# A nanobody against a DUF4332 domain-containing protein

The target is a DUF4332 domain-containing protein from a Candidatus Lokiarchaeota archaeon, possibly a single domain of it: MEIIKYLGDLLAEKLDIKPAAARGLLKLGIMDRFGPFKVLNQLNFNDYKEVIQHEVKNRLELLEISNIEAIIEWLINSLVENQSIITLGEV

The starting binder is a 123-residue nanobody: QVQLQESGGGLVQAGGSLRLSCTASGRTFLINAMGWFRQAPGKDREFVAAIFLSDGRSDNAGSVKGRFTISRDNAKNTVYLQMNSLKPEDTAVYYCAAALFATDLSEDEFLYWGQGTQVTVSS

Computed backbone of the complex, before any changes:
């Protein structure tokens, strides 16, 4: 759960939207991949990486957001930097 | 960003009807849900109704269920609140609200707000 807050705050800055809205975009990406009932604390690092690289990217493309590749790279770098938070949530 | 403009408020006798409209402008492609909230003098703001724009799923507060209906017109970036069987206790300022990337219709998803339109129901 904490990882969504970290990634959401960064995404909010890049998109110039409120952080709660950016967390919503990430959650919608997770729902796109795993359905509406997936428990977020069951997601591992690869799950988040795949969601960012595919489902979040797809949503940004549909919204015609510029600099998508840079935003995705920045999110992945932040995910890697904070991956210990995900491991703790899995326990 | 996103701007919201309400219209359709006014004075109406109890038992009457009004239809409120809310039109979104700006980065409207980001909006996935819209709703209505109201605030009477001296009271906290309360949820009235909301709708997902893509599929039309909606929710109404229990106090207005059966009397108020929310609907959408995506081509016009507009949502409507049809208010029937109005009561004096429905008197309030009605606010349109929008959510970007909402996962549900809970109140905390609505982060963008209009200026409000007054509805007054006389006895």
């Amino acid at each position: 759960m904490e990882i969504i807050k970290y990634l959401g705050d960064l995404l909010a800055e890049k998109l110039d939207i409120k952080p709660a809205a950016a967390r919503g975009l990430l959650k919608l990406g997770i729902m796109d991949r795993f359905g509406p009932f997936k428990v977020l604390n069951q997601l591992n690092f690869n799950d988040y990486k795949e969601v960012i690289q595919h489902e979040v990217k797809n949503r940004l493309e549909l919204l015609e957001i510029s600099n998508i590749e840079a935003i995705i790279e920045w999110l992945i770098n932040s995910l890697v930097e904070n991956q210990s938070i995900i491991t703790l949530g899995e326990v | 960003q996103v701007q919201l403009q309400e219209s359709g408020g006014g004075l109406v006798q109890a038992g009457g009807s009004l239809r409120l409209s809310c039109t979104a402008s700006g980065r409207t492609f980001l909006i996935n849900a819209m709703g209505w909230f109201r605030q009477a003098p001296g009271k906290d703001r309360e949820f009235v109704a909301a709708i997902f724009l893509s599929d039309g799923r909606s929710d109404n507060a229990g106090s207005v269920k059966g009397r108020f209906t929310i609907s959408r017109d995506n081509a016009k970036n507009t949502v409507y609140l049809q208010m029937n069987s109005l009561k004096p206790e429905d008197t309030a300022v009605y606010y349109c609200a929008a959510a970007l990337f909402a996962t549900d219709l809970s109140e905390d998803e609505f982060l963008y707000w209009g200026q409000g339109t007054q509805v007054t129901v006389s006895s």

Numbering runs sequentially along each chain and follows no antibody scheme. The structures are all modelled, so read every effect on binding as a prediction, with no measurement behind it.

The site on the target has two parts. Ala20, Ala21, Gly24, Leu25, Lys27, Leu28 and Met31 form a largely hydrophobic helical surface, joined by Leu63 from further along the chain. Beside it, Leu15 leads into a short loop of Asp16, Ile17 and Lys18. The starting nanobody meets this site mainly with CDR3, while its Gln1 and CDR1 residue Arg27 hydrogen-bond to the target backbone.

## CDR3 and CDR2

The first mutant is Phe101Gln, in CDR3, and of the two, the starting baseline is by far the better predicted binder. The binder's Phe101 lies against target Ile17, Ala21, Gly24, Leu25, Leu28 and Leu63, where the lack of a side chain on Gly24 presumably leaves room for a ring. With glutamine, the nanobody cannot be placed reliably. A polar amide is probably a poor partner for so greasy a patch.

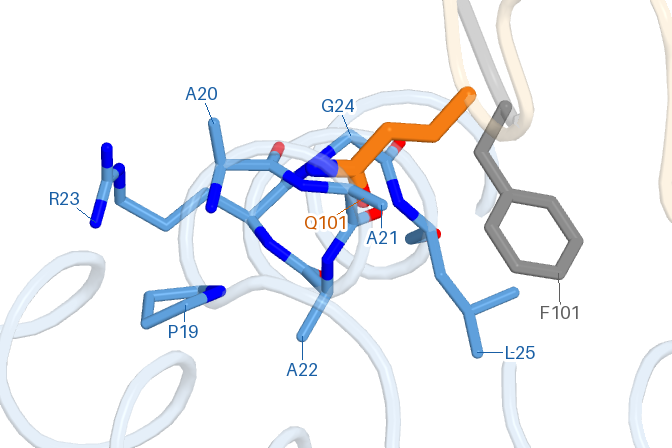
Phe101Gln overlaid on the baseline pose, with the old side chain gray, the new one orange and target residues, including Ala21, Gly24 and Leu25, blue. Dashes in these pictures mark polar contacts in a single prediction; the text follows the consensus of the predictions, so the two can differ.

According to the prediction, Asp55Ser makes the nanobody no better or worse at holding the target. Neither side chain at this CDR2 position keeps up a contact with the target, which may be why removing the charge matters so little. Asp55 stays.

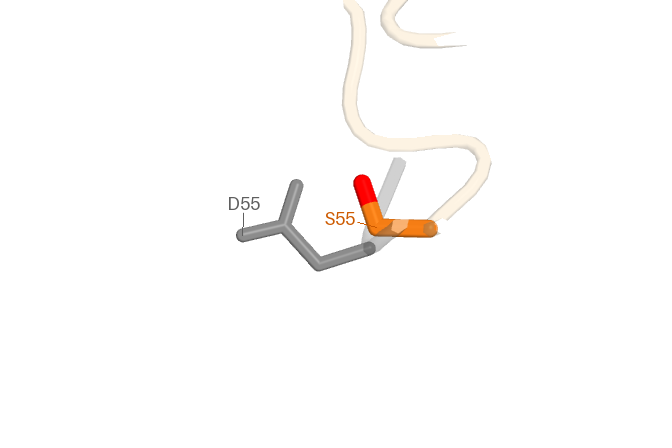
Asp55Ser, with no target residue near enough to draw.

What Glu109Phe produces is weaker predicted binding. Glu109, in CDR3, has no lasting contact with the target, yet the mutant's placement becomes uncertain. The contacts don't explain this, though trading a carboxylate for a bulky ring might alter how the loop folds.

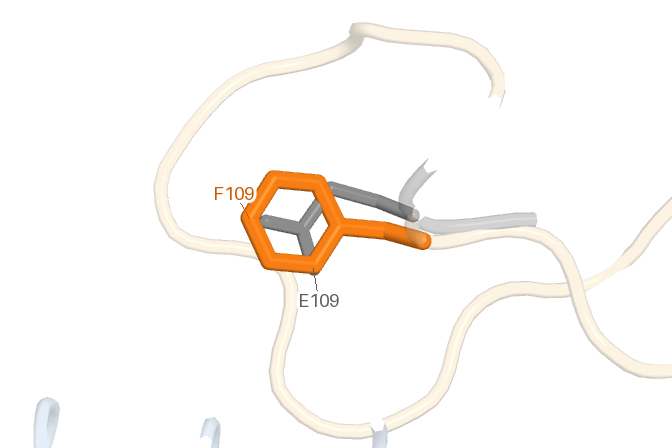
Glu109Phe overlaid on the baseline pose, with no target residue within drawing range.

The Phe101Ile mutant is built from the same baseline, and it is modelled as a much weaker binder. Where the ring sat among the target's leucines, isoleucine gives no dependable docking. Hydrophobicity alone seems insufficient, perhaps because a short, β-branched side chain cannot cover the same surface.

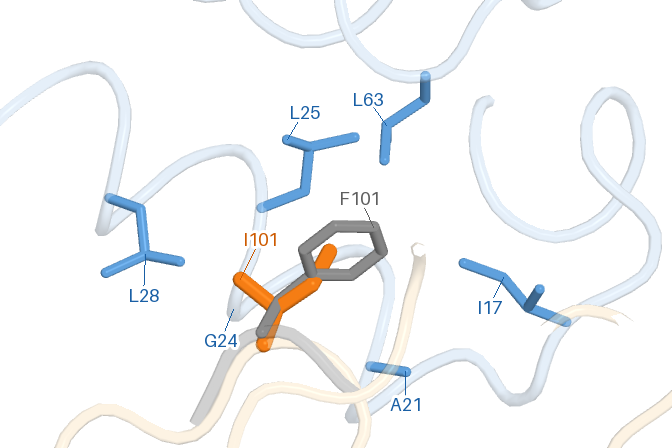
Phe101Ile overlaid on the baseline pose, among target Ile17, Ala21, Gly24, Leu25, Leu28 and Leu63.

Between the baseline and Leu111Asp, the better predicted binder is the baseline. Leu111, late in CDR3, rests against target Lys18, Ala20 and Ala21, and the mutant has no well-defined bound position. Aspartate could in principle pair with the lysine, but losing nonpolar cover over the alanines probably costs more.

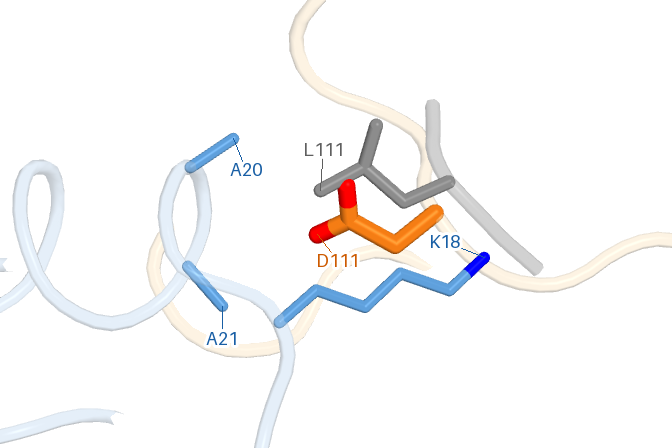
Leu111Asp beside target Lys18, Ala20 and Ala21.

Phe101Leu is predicted to make the nanobody far worse at holding the target. The packing around target Gly24 and Leu25 again gives way to an uncertain complex. Leucine is hydrophobic without being β-branched, so branching is unlikely to be the whole problem, and the ring's size or flatness looks more important.

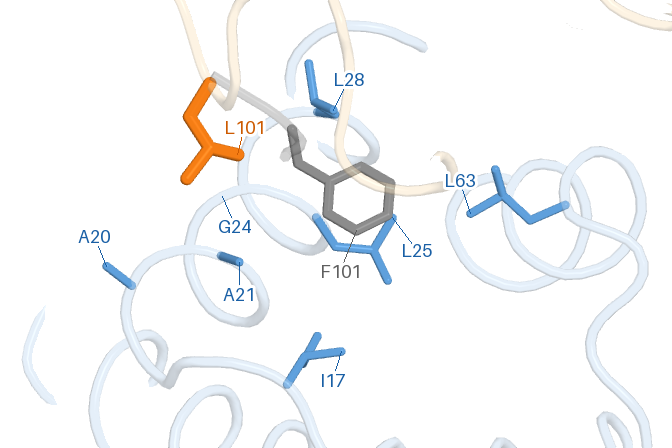
Phe101Leu with surrounding target residues, including Ala21, Gly24, Leu25, Leu28 and Leu63.

## The target loop and its flanks

Tyr112Gln, at the end of CDR3, produces tighter predicted binding. The tyrosine simply leans on target Lys18, whereas glutamine hydrogen-bonds to it. An amide oxygen is a good acceptor for a lysine's amino group, which plausibly accounts for the gain. There is also a handover at target Ile17, which loses the binder's Phe101 and picks up Leu30 from CDR1. This mutant becomes the baseline.

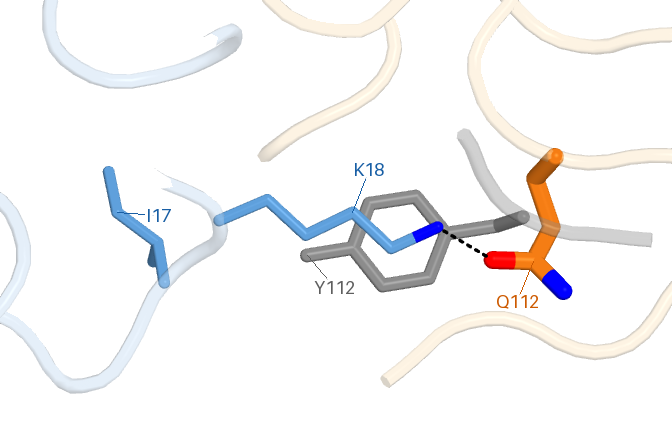
Tyr112Gln beside target Ile17 and Lys18.

Built on that new baseline, Leu111Pro is computed to be the weaker binder. Leu111 now makes a backbone hydrogen bond to target Lys18 as well as covering Ala20 and Ala21, and proline maintains none of this. It has no backbone NH, restricts the main chain and lacks leucine's reach, and any of these could contribute.

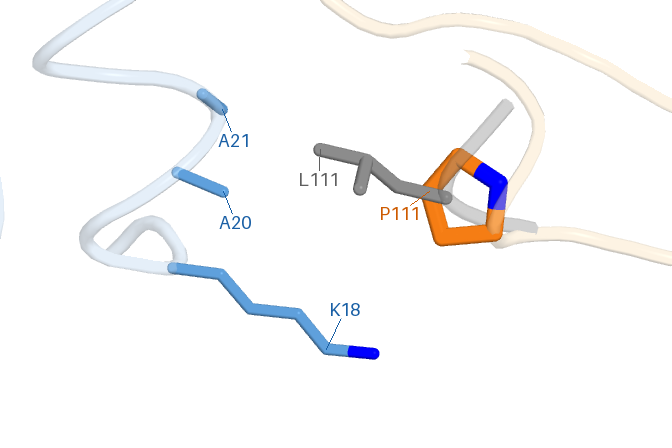
Leu111Pro near target Lys18, Ala20 and Ala21.

Set Arg27Lys against the baseline, and the prediction favors the baseline. The binder's Arg27 hydrogen-bonds to the backbone of target Leu15 and Asp16. Lysine keeps the Asp16 bond and adds a salt bridge to that residue, but lets go of Leu15, while the binder's Leu111 comes off target Ala21. The broad guanidinium group seems better suited to spanning neighbouring carbonyls than a single amino group is.

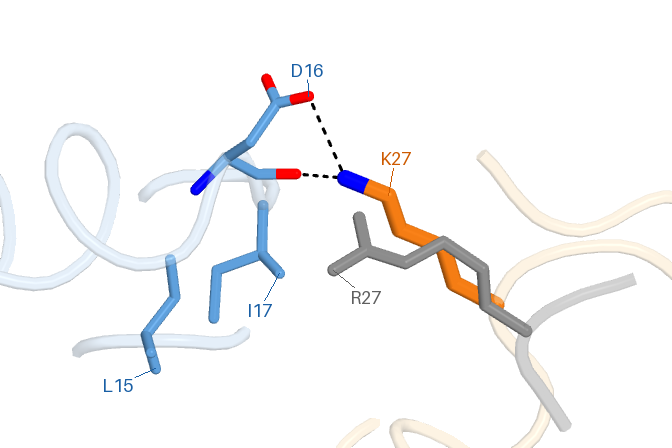
Arg27Lys alongside target Leu15, Asp16 and Ile17.

## CDR2 and the helical surface

By the prediction, Phe52Trp makes the nanobody better at holding the target. Neither ring at this CDR2 position touches the target consistently, so the contacts offer no explanation. The larger indole might support the binding loops from within the nanobody, but that is a guess. Trp52 joins Gln112 in the baseline.

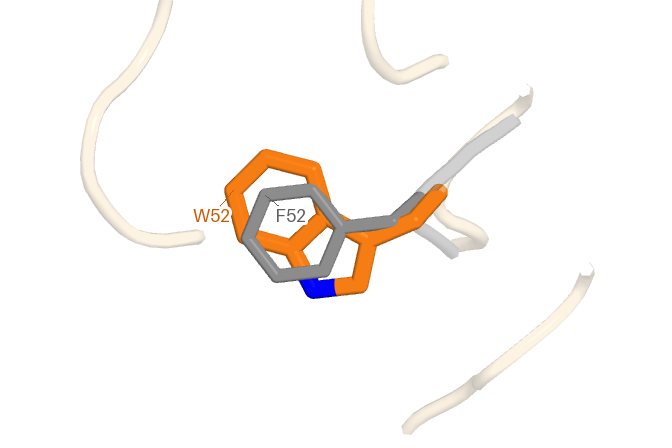
Phe52Trp, with no target residue close enough to appear.

Thr103Ile, in CDR3, leaves predicted binding about where it was. Threonine sits against target Lys27, Leu28 and Met31, and isoleucine trades Met31 for Gly24 as the nanobody shifts on the site. The binder's Arg27 leaves target Leu15 and Asp16 for a hydrogen bond to the Leu62 backbone, plus packing and a salt bridge with Glu64. Meanwhile its Phe29 loses a contact that the baseline makes with target Leu63. Gains and losses apparently cancel, and Thr103 is retained.

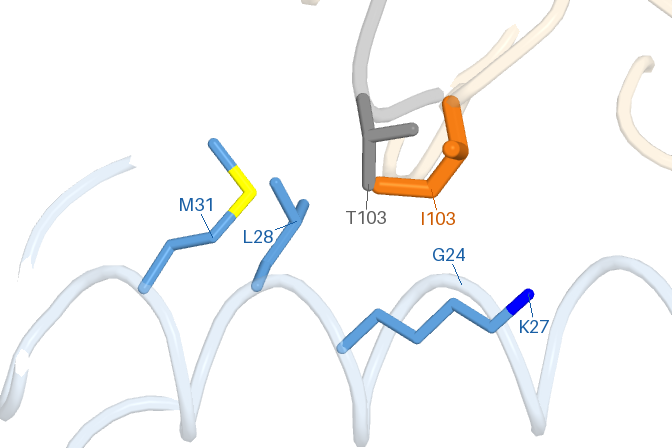
Thr103Ile with target Gly24, Lys27, Leu28 and Met31.

## Around target Ile17 and Lys18

The Gln112Tyr mutant restores the original tyrosine while keeping Trp52, and it is predicted to be much weaker than the baseline. The hydrogen bond to target Lys18 reverts to simple packing, and target Ile17 passes from the binder's Leu30 back to Phe101. This mirrors the earlier rearrangement and supports the idea that a polar partner suits Lys18, whichever ring occupies position 52.

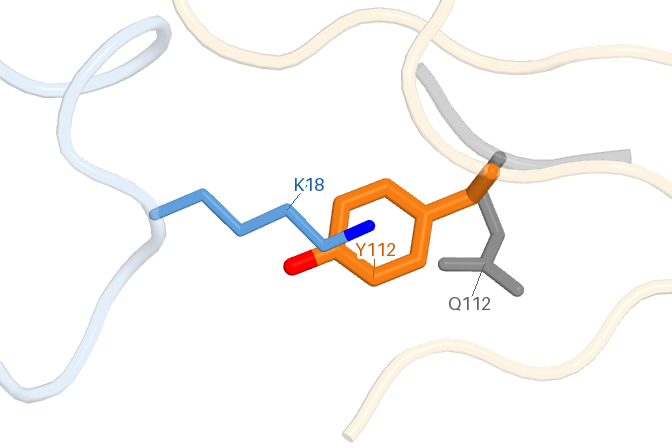
Gln112Tyr next to target Lys18.

Of the baseline and Leu111Ile, the baseline is expected to bind better. Isoleucine touches target Lys18 but loses leucine's backbone hydrogen bond to it, along with the packing on Ala20 and Ala21. The side chains are isomers, so shape is the likely cause: leucine branches further from the backbone and may reach the alanines more easily.

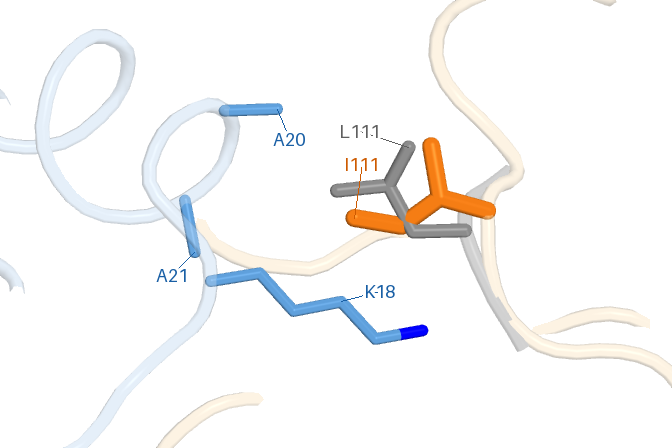
Leu111Ile beside target Lys18, Ala20 and Ala21.

In the modelling, Leu30Ser makes the nanobody neither better nor worse at holding the target. Serine gives up this CDR1 position's contact with target Ile17, but the binder's Phe29 and Phe101 take it over. At target Lys18, the binder gains packing from Leu100 and loses the backbone hydrogen bond from Leu111. Other residues seem able to compensate, which also suggests that this hydrogen bond alone does not explain the preference for Leu111. The baseline keeps Leu30.

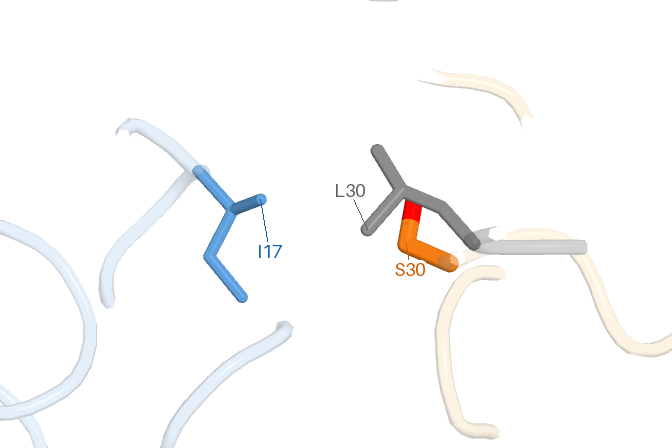
Leu30Ser near target Ile17.

## CDR3 positions 100 to 102

What Leu100Gly produces is far weaker predicted binding. The baseline's Leu100 only grazes target Ala21, yet with glycine there is no convincing bound arrangement. So light a contact hardly accounts for the loss. The leucine may instead brace CDR3 and position Phe101, which a flexible glycine would do poorly.

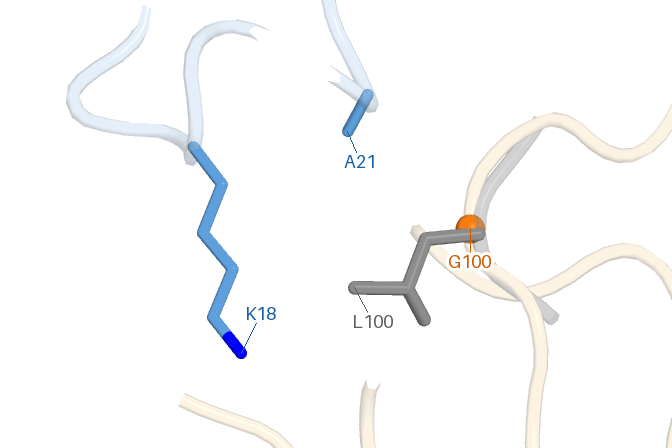
Leu100Gly overlaid on the baseline pose, near target Lys18 and Ala21.

Made from the same baseline, Ala102Leu is computed to be a much weaker binder. The alanine just brushes target Leu28, and enlarging it leaves the nanobody without a trustworthy placement. My reading is that there is little spare room here, either against the target or within the loop.

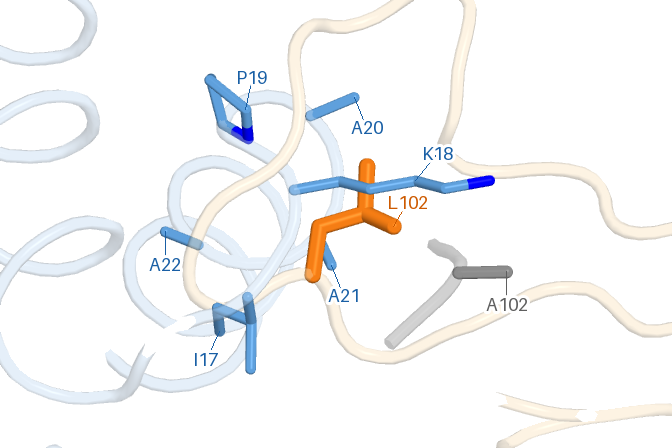
Ala102Leu overlaid on the baseline pose, with target residues Ile17 through Ala22.

When Phe101Leu is made again, now alongside Trp52 and Gln112, the baseline is by far the better predicted binder. Phe101 here contacts target Ala21, Gly24, Leu25, Leu28 and Leu63, while the leucine mutant once more cannot be docked with confidence. The gains elsewhere do not appear to relax the need for the ring.

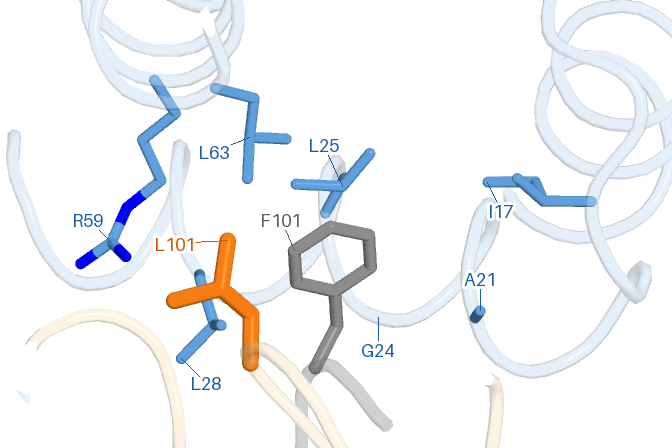
Phe101Leu among target residues including Ala21, Gly24, Leu25, Leu28, Arg59 and Leu63.

According to the prediction, Leu100Asn makes the nanobody far worse at holding the target. Asparagine actually packs against target Ala21, which leucine only skims. However, the binder's Phe29 loses target Leu63, and its Leu111 loses the backbone hydrogen bond to target Lys18. Taken with the glycine result, this suggests that leucine's hydrophobic bulk matters more for organizing the loops than for touching the target.

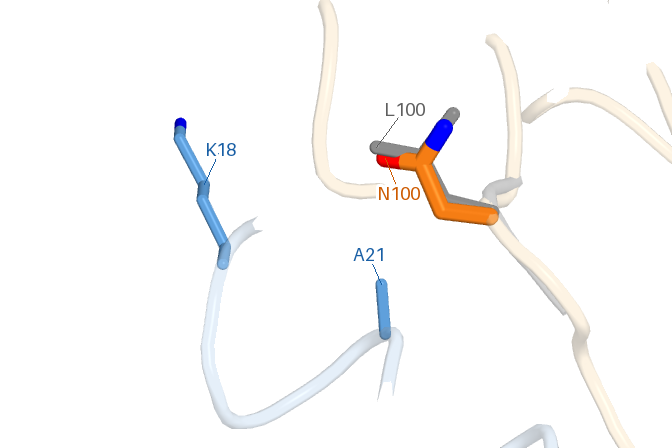
Leu100Asn beside target Lys18 and Ala21.

Phe101His gives much weaker predicted binding. Phenylalanine's seat over target Gly24 and the surrounding leucines is replaced by no clear binding mode. Histidine is flat and aromatic, but also smaller and more polar. Together with glutamine, isoleucine and leucine, it points to a patch that needs both a ring's shape and a nonpolar surface.

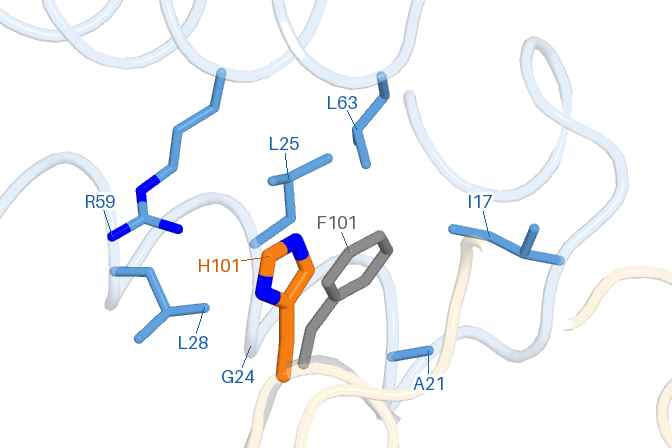
Phe101His overlaid on the baseline pose, with target residues including Ala21, Gly24, Leu25, Leu28 and Leu63.

## The interface as a whole

The best design is the starting nanobody with Phe52Trp/Tyr112Gln: QVQLQESGGGLVQAGGSLRLSCTASGRTFLINAMGWFRQAPGKDREFVAAIWLSDGRSDNAGSVKGRFTISRDNAKNTVYLQMNSLKPEDTAVYYCAAALFATDLSEDEFLQWGQGTQVTVSS

It is predicted to bind far better than the start, although confidence in its modelled interface is only moderate.

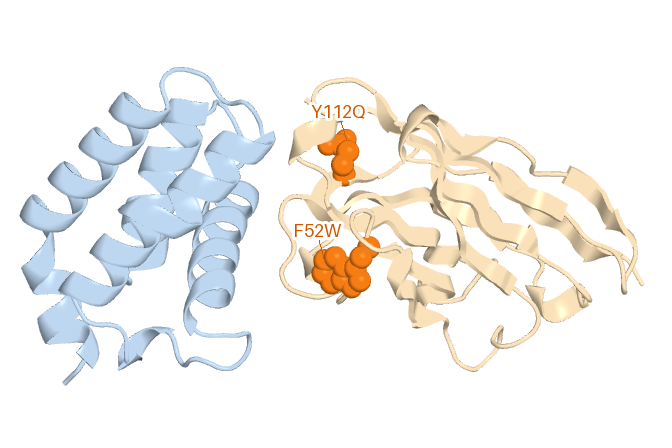
The whole final complex, with the target pale blue, the binder pale orange and the side chains of Phe52Trp/Tyr112Gln as orange spheres.

On the target's helical surface, the predictions favor a binder that lays Phe101 over Ala21, Gly24, Leu25, Leu28 and Leu63. Its neighbours in CDR3 do best as a leucine at 100 and a small alanine at 102, probably to preserve the loop's shape. Position 111 wants leucine to cover target Ala20 and Ala21. Position 103 accepts threonine or isoleucine against target Lys27 and Leu28, and the binder's Phe29, never mutated, adds packing on target Leu63.

At the target loop, the predictions favor hydrogen bonds: arginine at binder position 27 for the Leu15 and Asp16 backbone, and glutamine at 112 for Lys18. Away from direct contact, tryptophan is preferred to phenylalanine at 52 for reasons that remain unclear. Binder positions 30 and 55 each tolerate serine.

The changes to avoid, on these predictions, are aliphatic or polar replacements for Phe101, glycine or asparagine at 100, leucine at 102, phenylalanine at 109, aspartate or proline at 111, and tyrosine at 112. Even swaps as conservative as Leu111Ile and Arg27Lys weaken modelled binding, so this site appears to ask for the right side-chain shape as well as the right chemistry.